An antibody Fv against a Paenibacillus PTS subunit IIB

The target was subunit IIB of a PTS sugar transporter from an unclassified Paenibacillus, or possibly one domain of it. Its site comprised an acidic loop, a neighbouring strand and one face of a helix.

Target sequence: MNVSVVCSLGLGTSFLLRLQTEQIFKDHGIPAIIQHIDLMTARSTVSDLYITTINHEFDPLGNKGTVVLIENVLDIDELKGKIDHFLKENNYV

Starting Fv: VH: EVQLVESGGVVVQPGGSLRLSCAASGFTFKKYIMSWVRQAPGKGLEWVSLIFPGGLITYYADSVKGRFTISRDNSKNSLYLQMSSLRAEDTALYYCASPKDPIIIRANYGMDVWGKGTTVTVSS VL: DIQMTQSPSSLSASVGDRVTITCQASQVIRKYLNWYQQKPGKAPKLLIYDAKKLQTGVPSRFSGSGSGTDFTFTISSLQPEDIATYYCQQGYDNPLTFGPGTKVDIK

Folding the sequences together gives this model.
């Protein structure tokens, strides 16, 4: 599975999102390639899942991955809940 | 209870302007893509416009491009459609709609929560 | 823009009959097709998304199939409450488009 954490360059919050996302997938035992990338690169990157914030929303257009918006990057329960929902809907768990 | 309530539909002259509103309740409005869909009397459904949760991305049907502007105010849980240069063919029942799943933006754009609609009549 | 067609435009069937509606896209849309039911005087209701996935709370007599350009919606055993107009809608590309609808009646 390819996962892109969409971020502004140089922001610690996007790095935090990536680390927390890696731990969540590790805890599920689901192999994933997780990278954090900027908004411009995300528009040209094919991913199954994009994790971003409301201020960095984008349309993946023809790439057709699922986009998850995070409101509070410090709320691990929000992130975990949204990833768990995505995994269940797509039959990974 | 999840609800979408449209308002602002009236009789208006061709070339006129009108703003529709959609008030959302029972869910966290700011998490959802919102759409306007219209239905002319006795006709099928026509998608009009959509707006992303942050308000930064919008799309329009070709029939309304340049005349209609979709917007949202997340602090008021409200969706808007500003219509201008109205034509007889814009006469319709206007629905606001959203996906039921508040957590993810689905690639399929399914619309599973709908209001009852507000009627716009463009009459000469 | 992606044009959607539906066939038939209307049909009548008896309670218990199998009903089939087809939907065709003018371009490949992969799985990104949704099906809606609209009863007279009511807002549309999403039944099926991603061509074949049943929305929560929708009876199992409703099903969908297809991919690419050709899609099928089936009611396995028509019930009186299924009198409605059924629409397909592509969610592949903006602008989003609906099919013209299929009116289903009971004989």
């Amino acid at each position: 599975m390819n996962v892109s954490v969409v971020c502004s360059l140089g922001l610690g919050t996007s790095f935090l999102l990536r680390l927390q996302t890696e731990q969540i997938f590790k805890d599920h035992g689901i192999p994933a390639i997780i990278q954090h990338i900027d908004l411009m690169t995300a528009r040209s990157t094919v991913s199954d899942l994009y994790i971003t914030t409301i201020n960095h929303e984008f349309d993946p257009l023809g790439n057709k991955g699922t986009v998850v918006l995070i409101e509070n990057v410090l709320d691990i329960d929000e992130l975990k809940g949204k990833i768990d929902h995505f995994l269940k809907e797509n039959n990974y768990v | 209870e999840v609800q979408l309530v449209e308002s602002g539909g009236v009789v208006v002259q061709p070339g006129g302007s009108l703003r529709l509103s959609c008030a959302a309740s029972g869910f966290t409005f700011k998490k959802y893509i919102m759409s306007w869909v219209r239905q002319a009397p006795g006709k099928g459904l026509e998608w009009v416009s959509l707006i992303f949760p942050g308000g930064l991305i919008t799309y329009y049907a070709d029939s309304v491009k340049g005349r209609f502007t979709i917007s949202r105010d997340n602090s008021k849980n409200s969706l808007y459609l500003q219509m201008s240069s109205l034509r007889a063919e814009d006469t319709a029942l206007y629905y606001c709609a959203s996906p039921k799943d508040p957590i993810i933006i689905r690639a399929n754009y399914g619309m599973d929560v709908w209001g009852k609609g507000t009627t716009v009549t463009v009459s000469s | 823009d992606i044009q959607m067609t539906q066939s038939p435009s209307s049909l009548s069937a008896s309670v218990g009959d199998r009903v089939t509606i087809t939907c065709q896209a003018s371009q490949v849309i992969r799985k990104y097709l949704n099906w809606y039911q609209q009863k007279p005087g009511k807002a549309p209701k999403l039944l099926i998304y991603d061509a074949k996935k049943l929305q929560t709370g929708v009876p199992s007599r409703f099903s969908g199939s297809g991919s690419g350009t050709d899609f099928t919606f089936t009611i396995s055993s028509l019930q009186p409450e299924d009198i409605a107009t059924y629409y397909c809608q592509q969610g592949y590309d903006n602008p989003l488009t609906f099919g013209p609808g299929t009116k289903v009646d009971i004989k």

Residues are numbered sequentially along each chain, and those of the binder are marked VH or VL. All structures and effects on binding were computational predictions, not measurements. Each mutant was built on and compared with the running best, initially the starting Fv.

The first mutant combined VH I104Y and VH A107R in CDR-H3, where the isoleucine lay against target T66 and H85 and the alanine against target K64. Predicted affinity fell. The complex could not be modelled reliably, so neither substitution could be singled out.

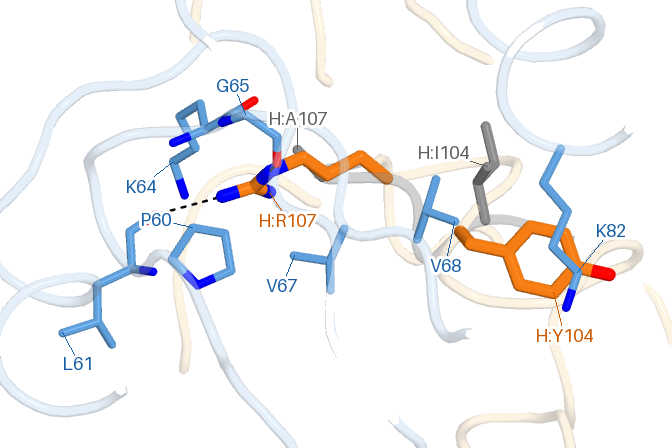
VH I104Y and A107R near target K64, V67, V68 and K82, with old side chains gray, new ones orange and target residues blue. Only one of the repeated predictions is pictured each time, with dashes for its possible hydrogen bonds; some don't hold up in repeat predictions, and the text doesn't count them.

VH L56E, VH I105T and VL Y49H came next. VH L56 touched target E57 and hydrogen-bonded to it through the backbone, VH I105 paired backbones with target V67 and contacted L69, and VL Y49 grazed target E89. The result was a predicted loss, with the binding mode left uncertain. A glutamate beside target E57 may have been repelled, although it was not tested alone.

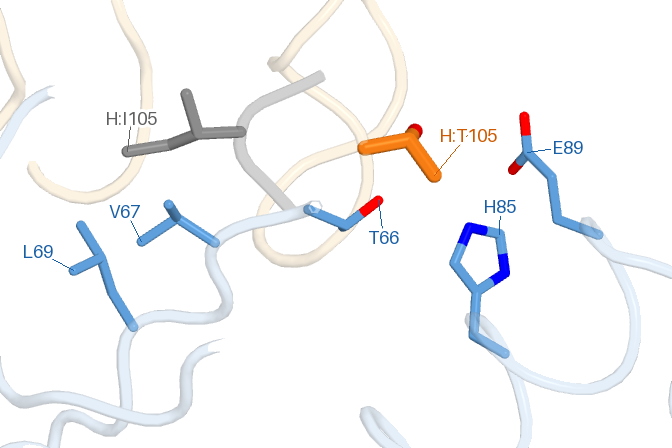
VH I105T, laid onto the earlier design's pose, near target T66, V67 and L69.

VH G54A was paired with VL G91V. The CDR-H2 glycine made a backbone hydrogen bond to target E57, while the CDR-L3 glycine only brushed target K64. The pair was predicted to be neutral. The alanine kept the bond and added contact with E57, and the valine found no steady partner. VH R106 lost its salt bridge to target E89 and approached the like charge of K64, perhaps offsetting any benefit.

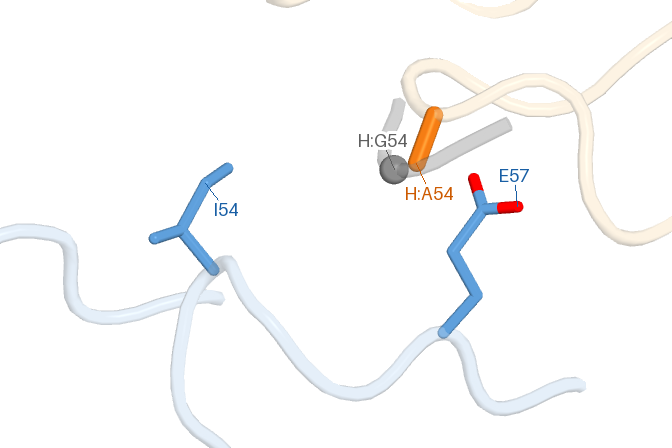
VH G54A beside target I54 and E57.

VH F52K and VH D101S replaced a phenylalanine resting on target E57 and D59, and an aspartate that hydrogen-bonded to target H85 but lay close to the like-charged E89. The modelled interface deteriorated, and no dependable structure emerged. Both substitutions looked electrostatically sensible, but that may not have compensated for losing an aromatic surface and a hydrogen bond.

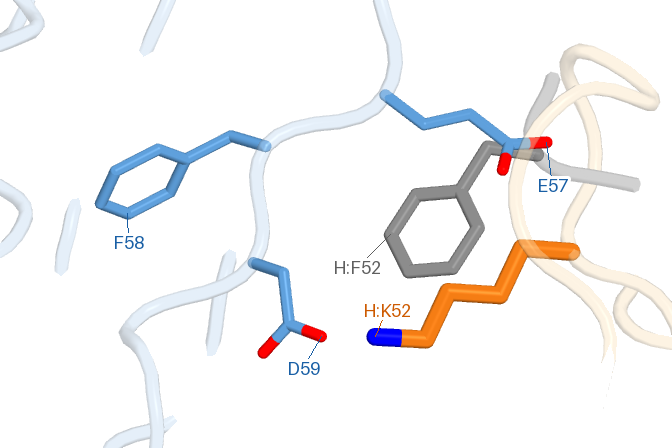
VH F52K beside target E57, F58 and D59.

VH Y59D removed a CDR-H2 tyrosine that lay against target D59 and hydrogen-bonded to it. Predicted affinity was essentially unchanged. The new aspartate made no lasting target contact, and the VH R106 salt bridge to target E89 disappeared. VL N94, however, formed a hydrogen bond to target D59, suggesting that another polar group could stand in for the tyrosine.

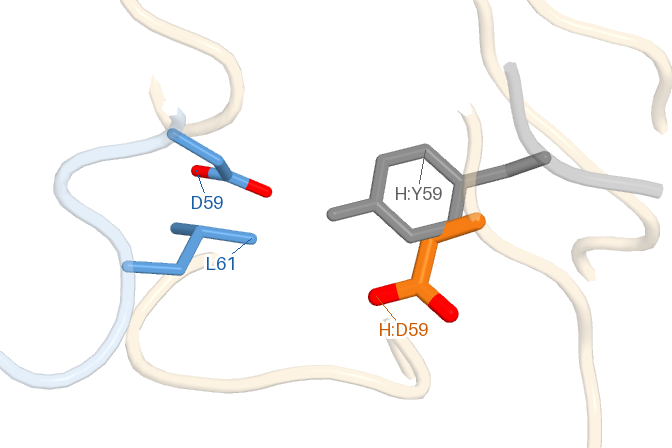
VH Y59D near target D59 and L61.

The same tyrosine was changed in a mutant carrying VH Y59I and VH I103A, the latter shortening a side chain that met target K82 and H85. This combination was predicted to be deleterious and could not be placed with confidence. Since aspartate had been tolerated at VH 59, lost packing against the target helix was a plausible, unproven cause.

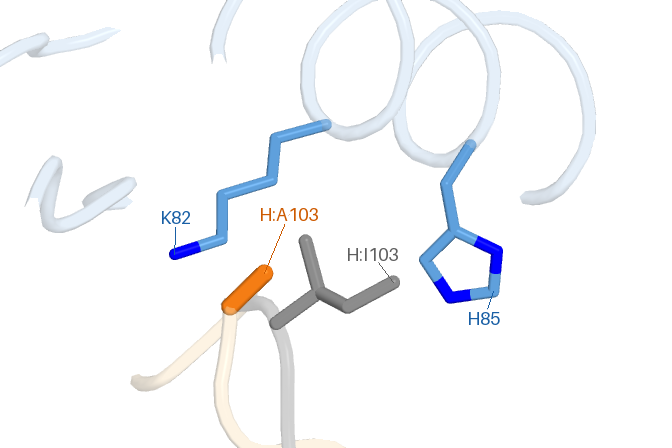
VH I103A near target K82 and H85.

VH G55E and VH A107E introduced acids at a glycine whose backbone bonded to target E57 and at the alanine touching target K64. Predicted affinity decreased, and the arrangement of the complex was unclear. Glutamate at VH 107 could in principle have paired with the lysine, but at VH 55 it may have repelled E57 or strained a turn suited to glycine.

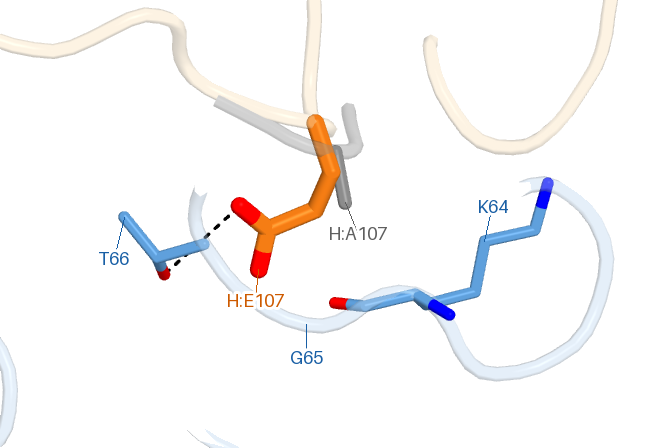
VH A107E near target K64, G65 and T66.

VH F52N, VH I105P and VH R106I together altered the ring on target E57 and D59, the residue paired with the backbone of target V67, and the arginine bridging to target E89. A predicted loss followed, without a trustworthy model of the contacts. Proline has no amide hydrogen to donate and may have disrupted the strand pairing, though losing the ring or the charge could also have mattered.

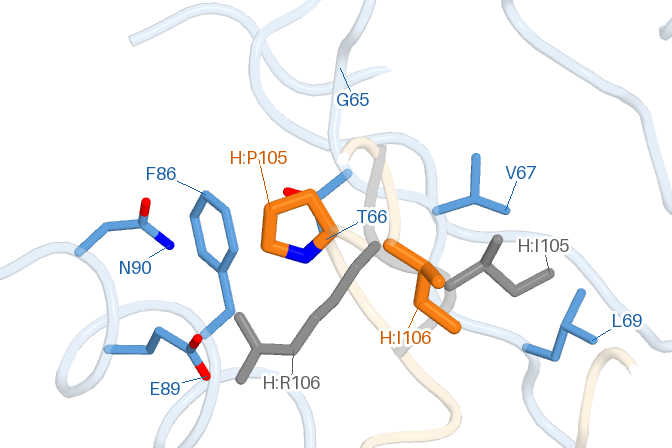
VH I105P and R106I, laid onto the earlier design's pose, near target V67, L69, E89 and N90.

In CDR-L1, VL Y32L exchanged a tyrosine lying against target K64 for leucine. The modelled interface held about level. Leucine preserved the contact, VL R30 joined it at K64, and VL N94 hydrogen-bonded to target D59. An aromatic ring was apparently dispensable here, and the starting Fv remained the running best.

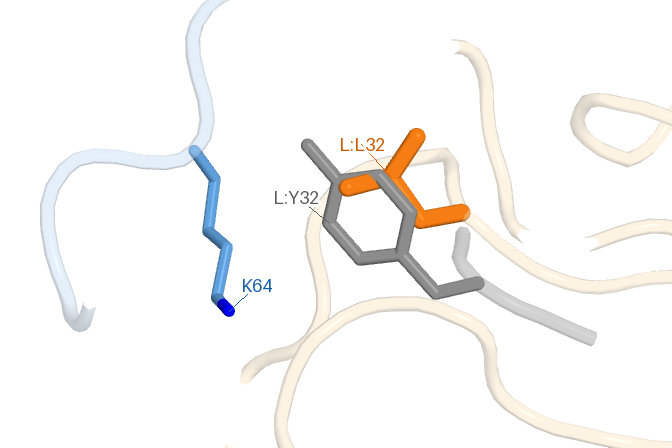
VL Y32L beside target K64.

VH F52W and VH A107R enlarged the phenylalanine on target E57 and D59 and the alanine on target K64. Predicted affinity rose, and this mutant became the running best. The tryptophan kept the earlier contacts and also reached target F58 and V67, while the arginine stayed against K64. The backbone bond from VH G55 to target E57 was lost. The broader indole ring, spanning loop and strand, offered a likely explanation, but the two substitutions were not separated.

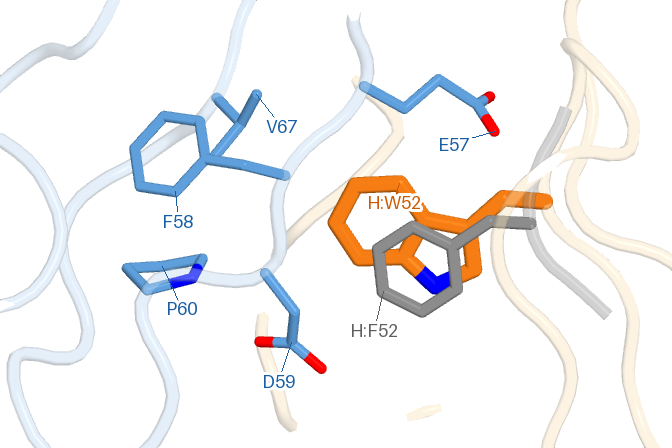
VH F52W among target E57, F58, D59, P60 and V67.

VH G54S and VH I57T were tried on this background. Both original residues made backbone hydrogen bonds to target E57, and the isoleucine also covered target E57, F58 and D59. The outcome was a predicted loss with no well-defined binding mode. Alanine had been tolerated at VH 54, so the smaller, more polar threonine was a reasonable suspect, though the serine could not be excluded.

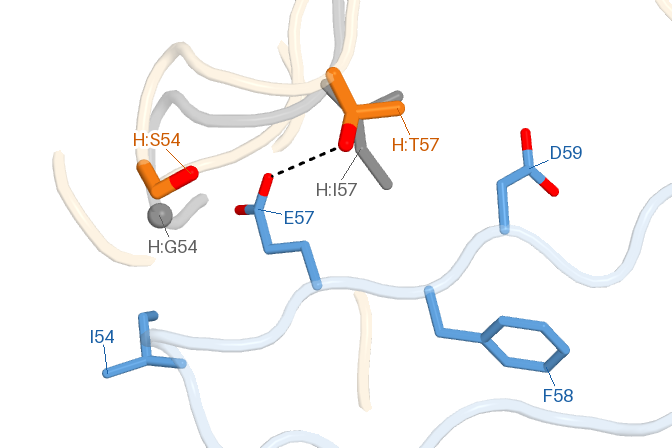
VH I57T and G54S near target I54, E57, F58 and D59.

VH K31D reversed the charge of a CDR-H1 lysine that by then only skimmed target E71. It was predicted to be beneficial and was carried forward. The aspartate formed a salt bridge with target K82, and VH G55 recovered its backbone bond to target E57. Removing a positive charge near K82 may have helped as much as making the new ion pair.

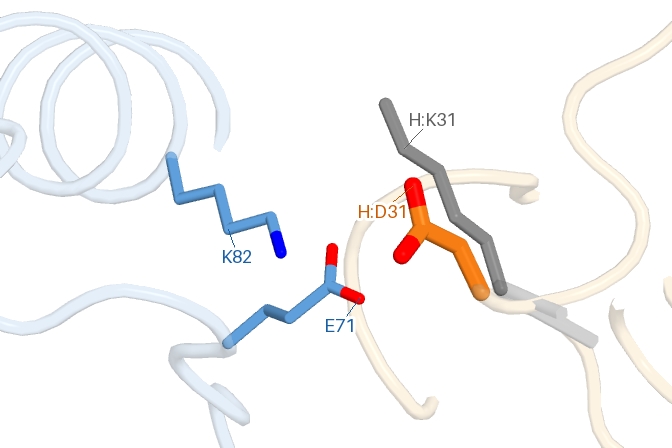
VH K31D near target E71 and K82.

VH W52Y was combined with VL R30N. The tryptophan spanned target E57, F58, D59 and V67, whereas the arginine sat at the fringe of target G62 and K64. Predicted affinity fell sharply. The tyrosine retained only E57 and the asparagine had no steady contact, although VH R107 gained a hydrogen bond to target N90. The shrunken footprint of VH 52 seemed the likelier cause.

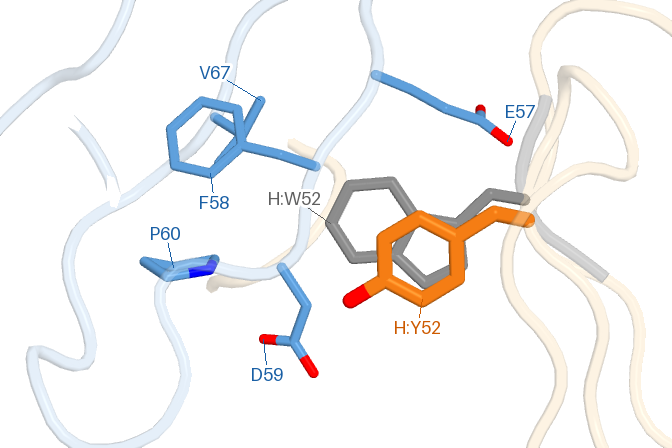
VH W52Y among target E57, F58, D59, P60 and V67.

The next mutant carried VH D31S, VH I105N and VL Y32D. These replaced the aspartate bridging to target K82, an isoleucine now only glancing off target T66, and the tyrosine on target K64. The modelled interface improved, and all three entered the running best. The serine and asparagine touched K82 and T66 only lightly, and VL D32 had no steady partner. Elsewhere, VL D93 formed a salt bridge with target K64 and VH P53 met target I54. A more acidic surface around K64 may have helped, but the substituted residues' own contacts did not explain the gain.

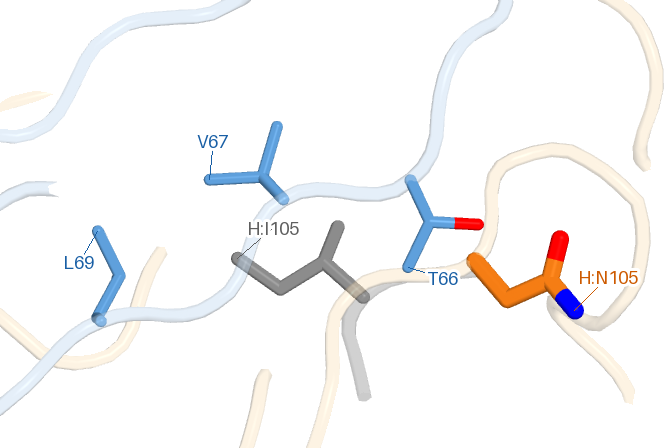
VH I105N near target T66, V67 and L69.

VH I104Y was then revisited together with the reversion VH N105I. At this stage VH I104 paired backbones with target V67 and touched L69, while the asparagine made only slight contact with target T66. Predicted affinity increased, and both substitutions were kept.

The binder shifted on the target. The tyrosine settled against target V68, K82 and H85, and the restored isoleucine lay on target H85 and E89, with backbone hydrogen bonds to T66 and N90. VH I103 moved from target T66 to L69, and VH R107 reached target P60 and the backbone of N63. VH P53 left target I54, and VH D101 lost its bond to target H85. Fuller packing between strand and helix probably outweighed these losses. VH Y104 and R107 had together given a predicted loss in the starting Fv, so their value evidently depended on the surrounding sequence.

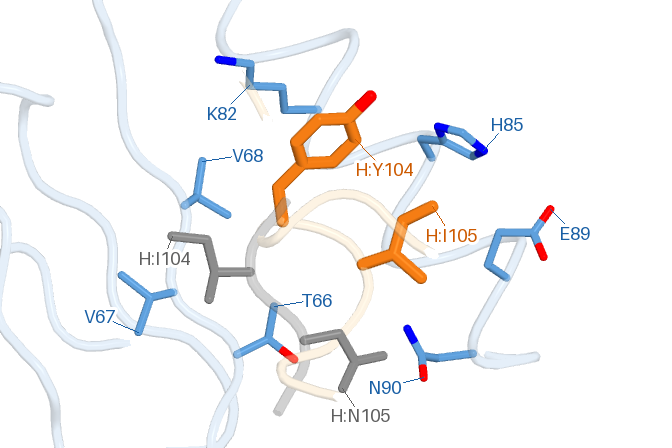
VH I104Y and N105I among target T66, V68, K82, H85, E89 and N90.

VL R30N was tested alone, replacing an arginine in marginal contact with target K64. There was no appreciable predicted gain or loss, and it was not retained. The asparagine made no persistent contact, consistent with a peripheral position.

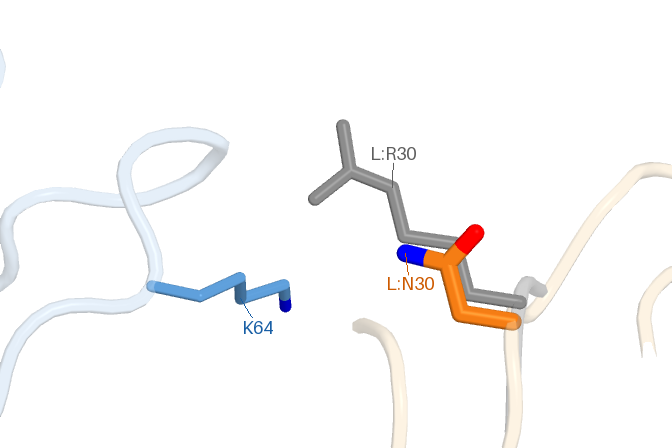
VL R30N near target K64.

VH W52Y was also tested alone, again replacing the indole that covered target E57, F58, D59 and V67. It produced a large predicted loss. Tyrosine touched E57 and D59 but missed F58 and V67, and VH R107 lost its hydrogen bonds to the backbone of target N63 and G65. Like the original phenylalanine, tyrosine appeared too small to span the site, which probably also explained the earlier result with VL R30N.

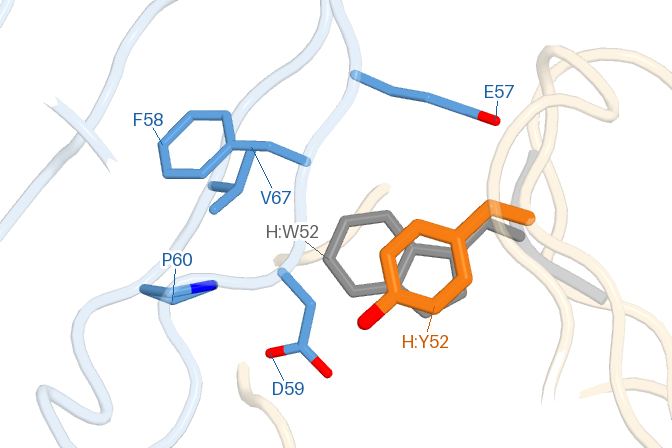
VH W52Y among target E57, F58, D59, P60 and V67.

The best design overall carried VH K31S, F52W, I104Y and A107R, with VL Y32D. Its interface was confidently modelled, and its predicted affinity was far above that of the starting Fv.

Final Fv: VH: EVQLVESGGVVVQPGGSLRLSCAASGFTFKSYIMSWVRQAPGKGLEWVSLIWPGGLITYYADSVKGRFTISRDNSKNSLYLQMSSLRAEDTALYYCASPKDPIYIRRNYGMDVWGKGTTVTVSS VL: DIQMTQSPSSLSASVGDRVTITCQASQVIRKDLNWYQQKPGKAPKLLIYDAKKLQTGVPSRFSGSGSGTDFTFTISSLQPEDIATYYCQQGYDNPLTFGPGTKVDIK

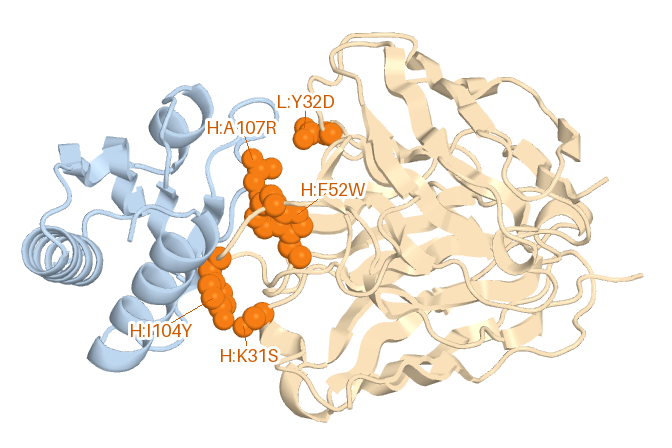
The final complex, with the target pale blue, the binder pale orange and side chains that differ from the start as orange spheres.

The predictions favored, most clearly, a tryptophan at VH 52 covering target E57, F58, D59 and V67, beside backbone hydrogen bonds from VH 54 to 57 onto target E57. Along the strand and helix they favored bulky, largely nonpolar side chains: VH I103 on target L69, VH Y104 on V68, K82 and H85, and VH I105 on H85 and E89. VH R107 suited the backbone of target N63 and G65, though the evidence for these CDR-H3 residues came from combined substitutions. Complementary charges lined the rim of the final model, with VH K30 at target E71 and VL D32 at target K64, while aspartate or serine appeared preferable to lysine at VH 31.

The predictions argued most strongly against a smaller ring at VH 52. Less certainly, they disfavored acids at VH 55 or 56 beside target E57, shorter side chains at VH 57 or 103, and proline at VH 105.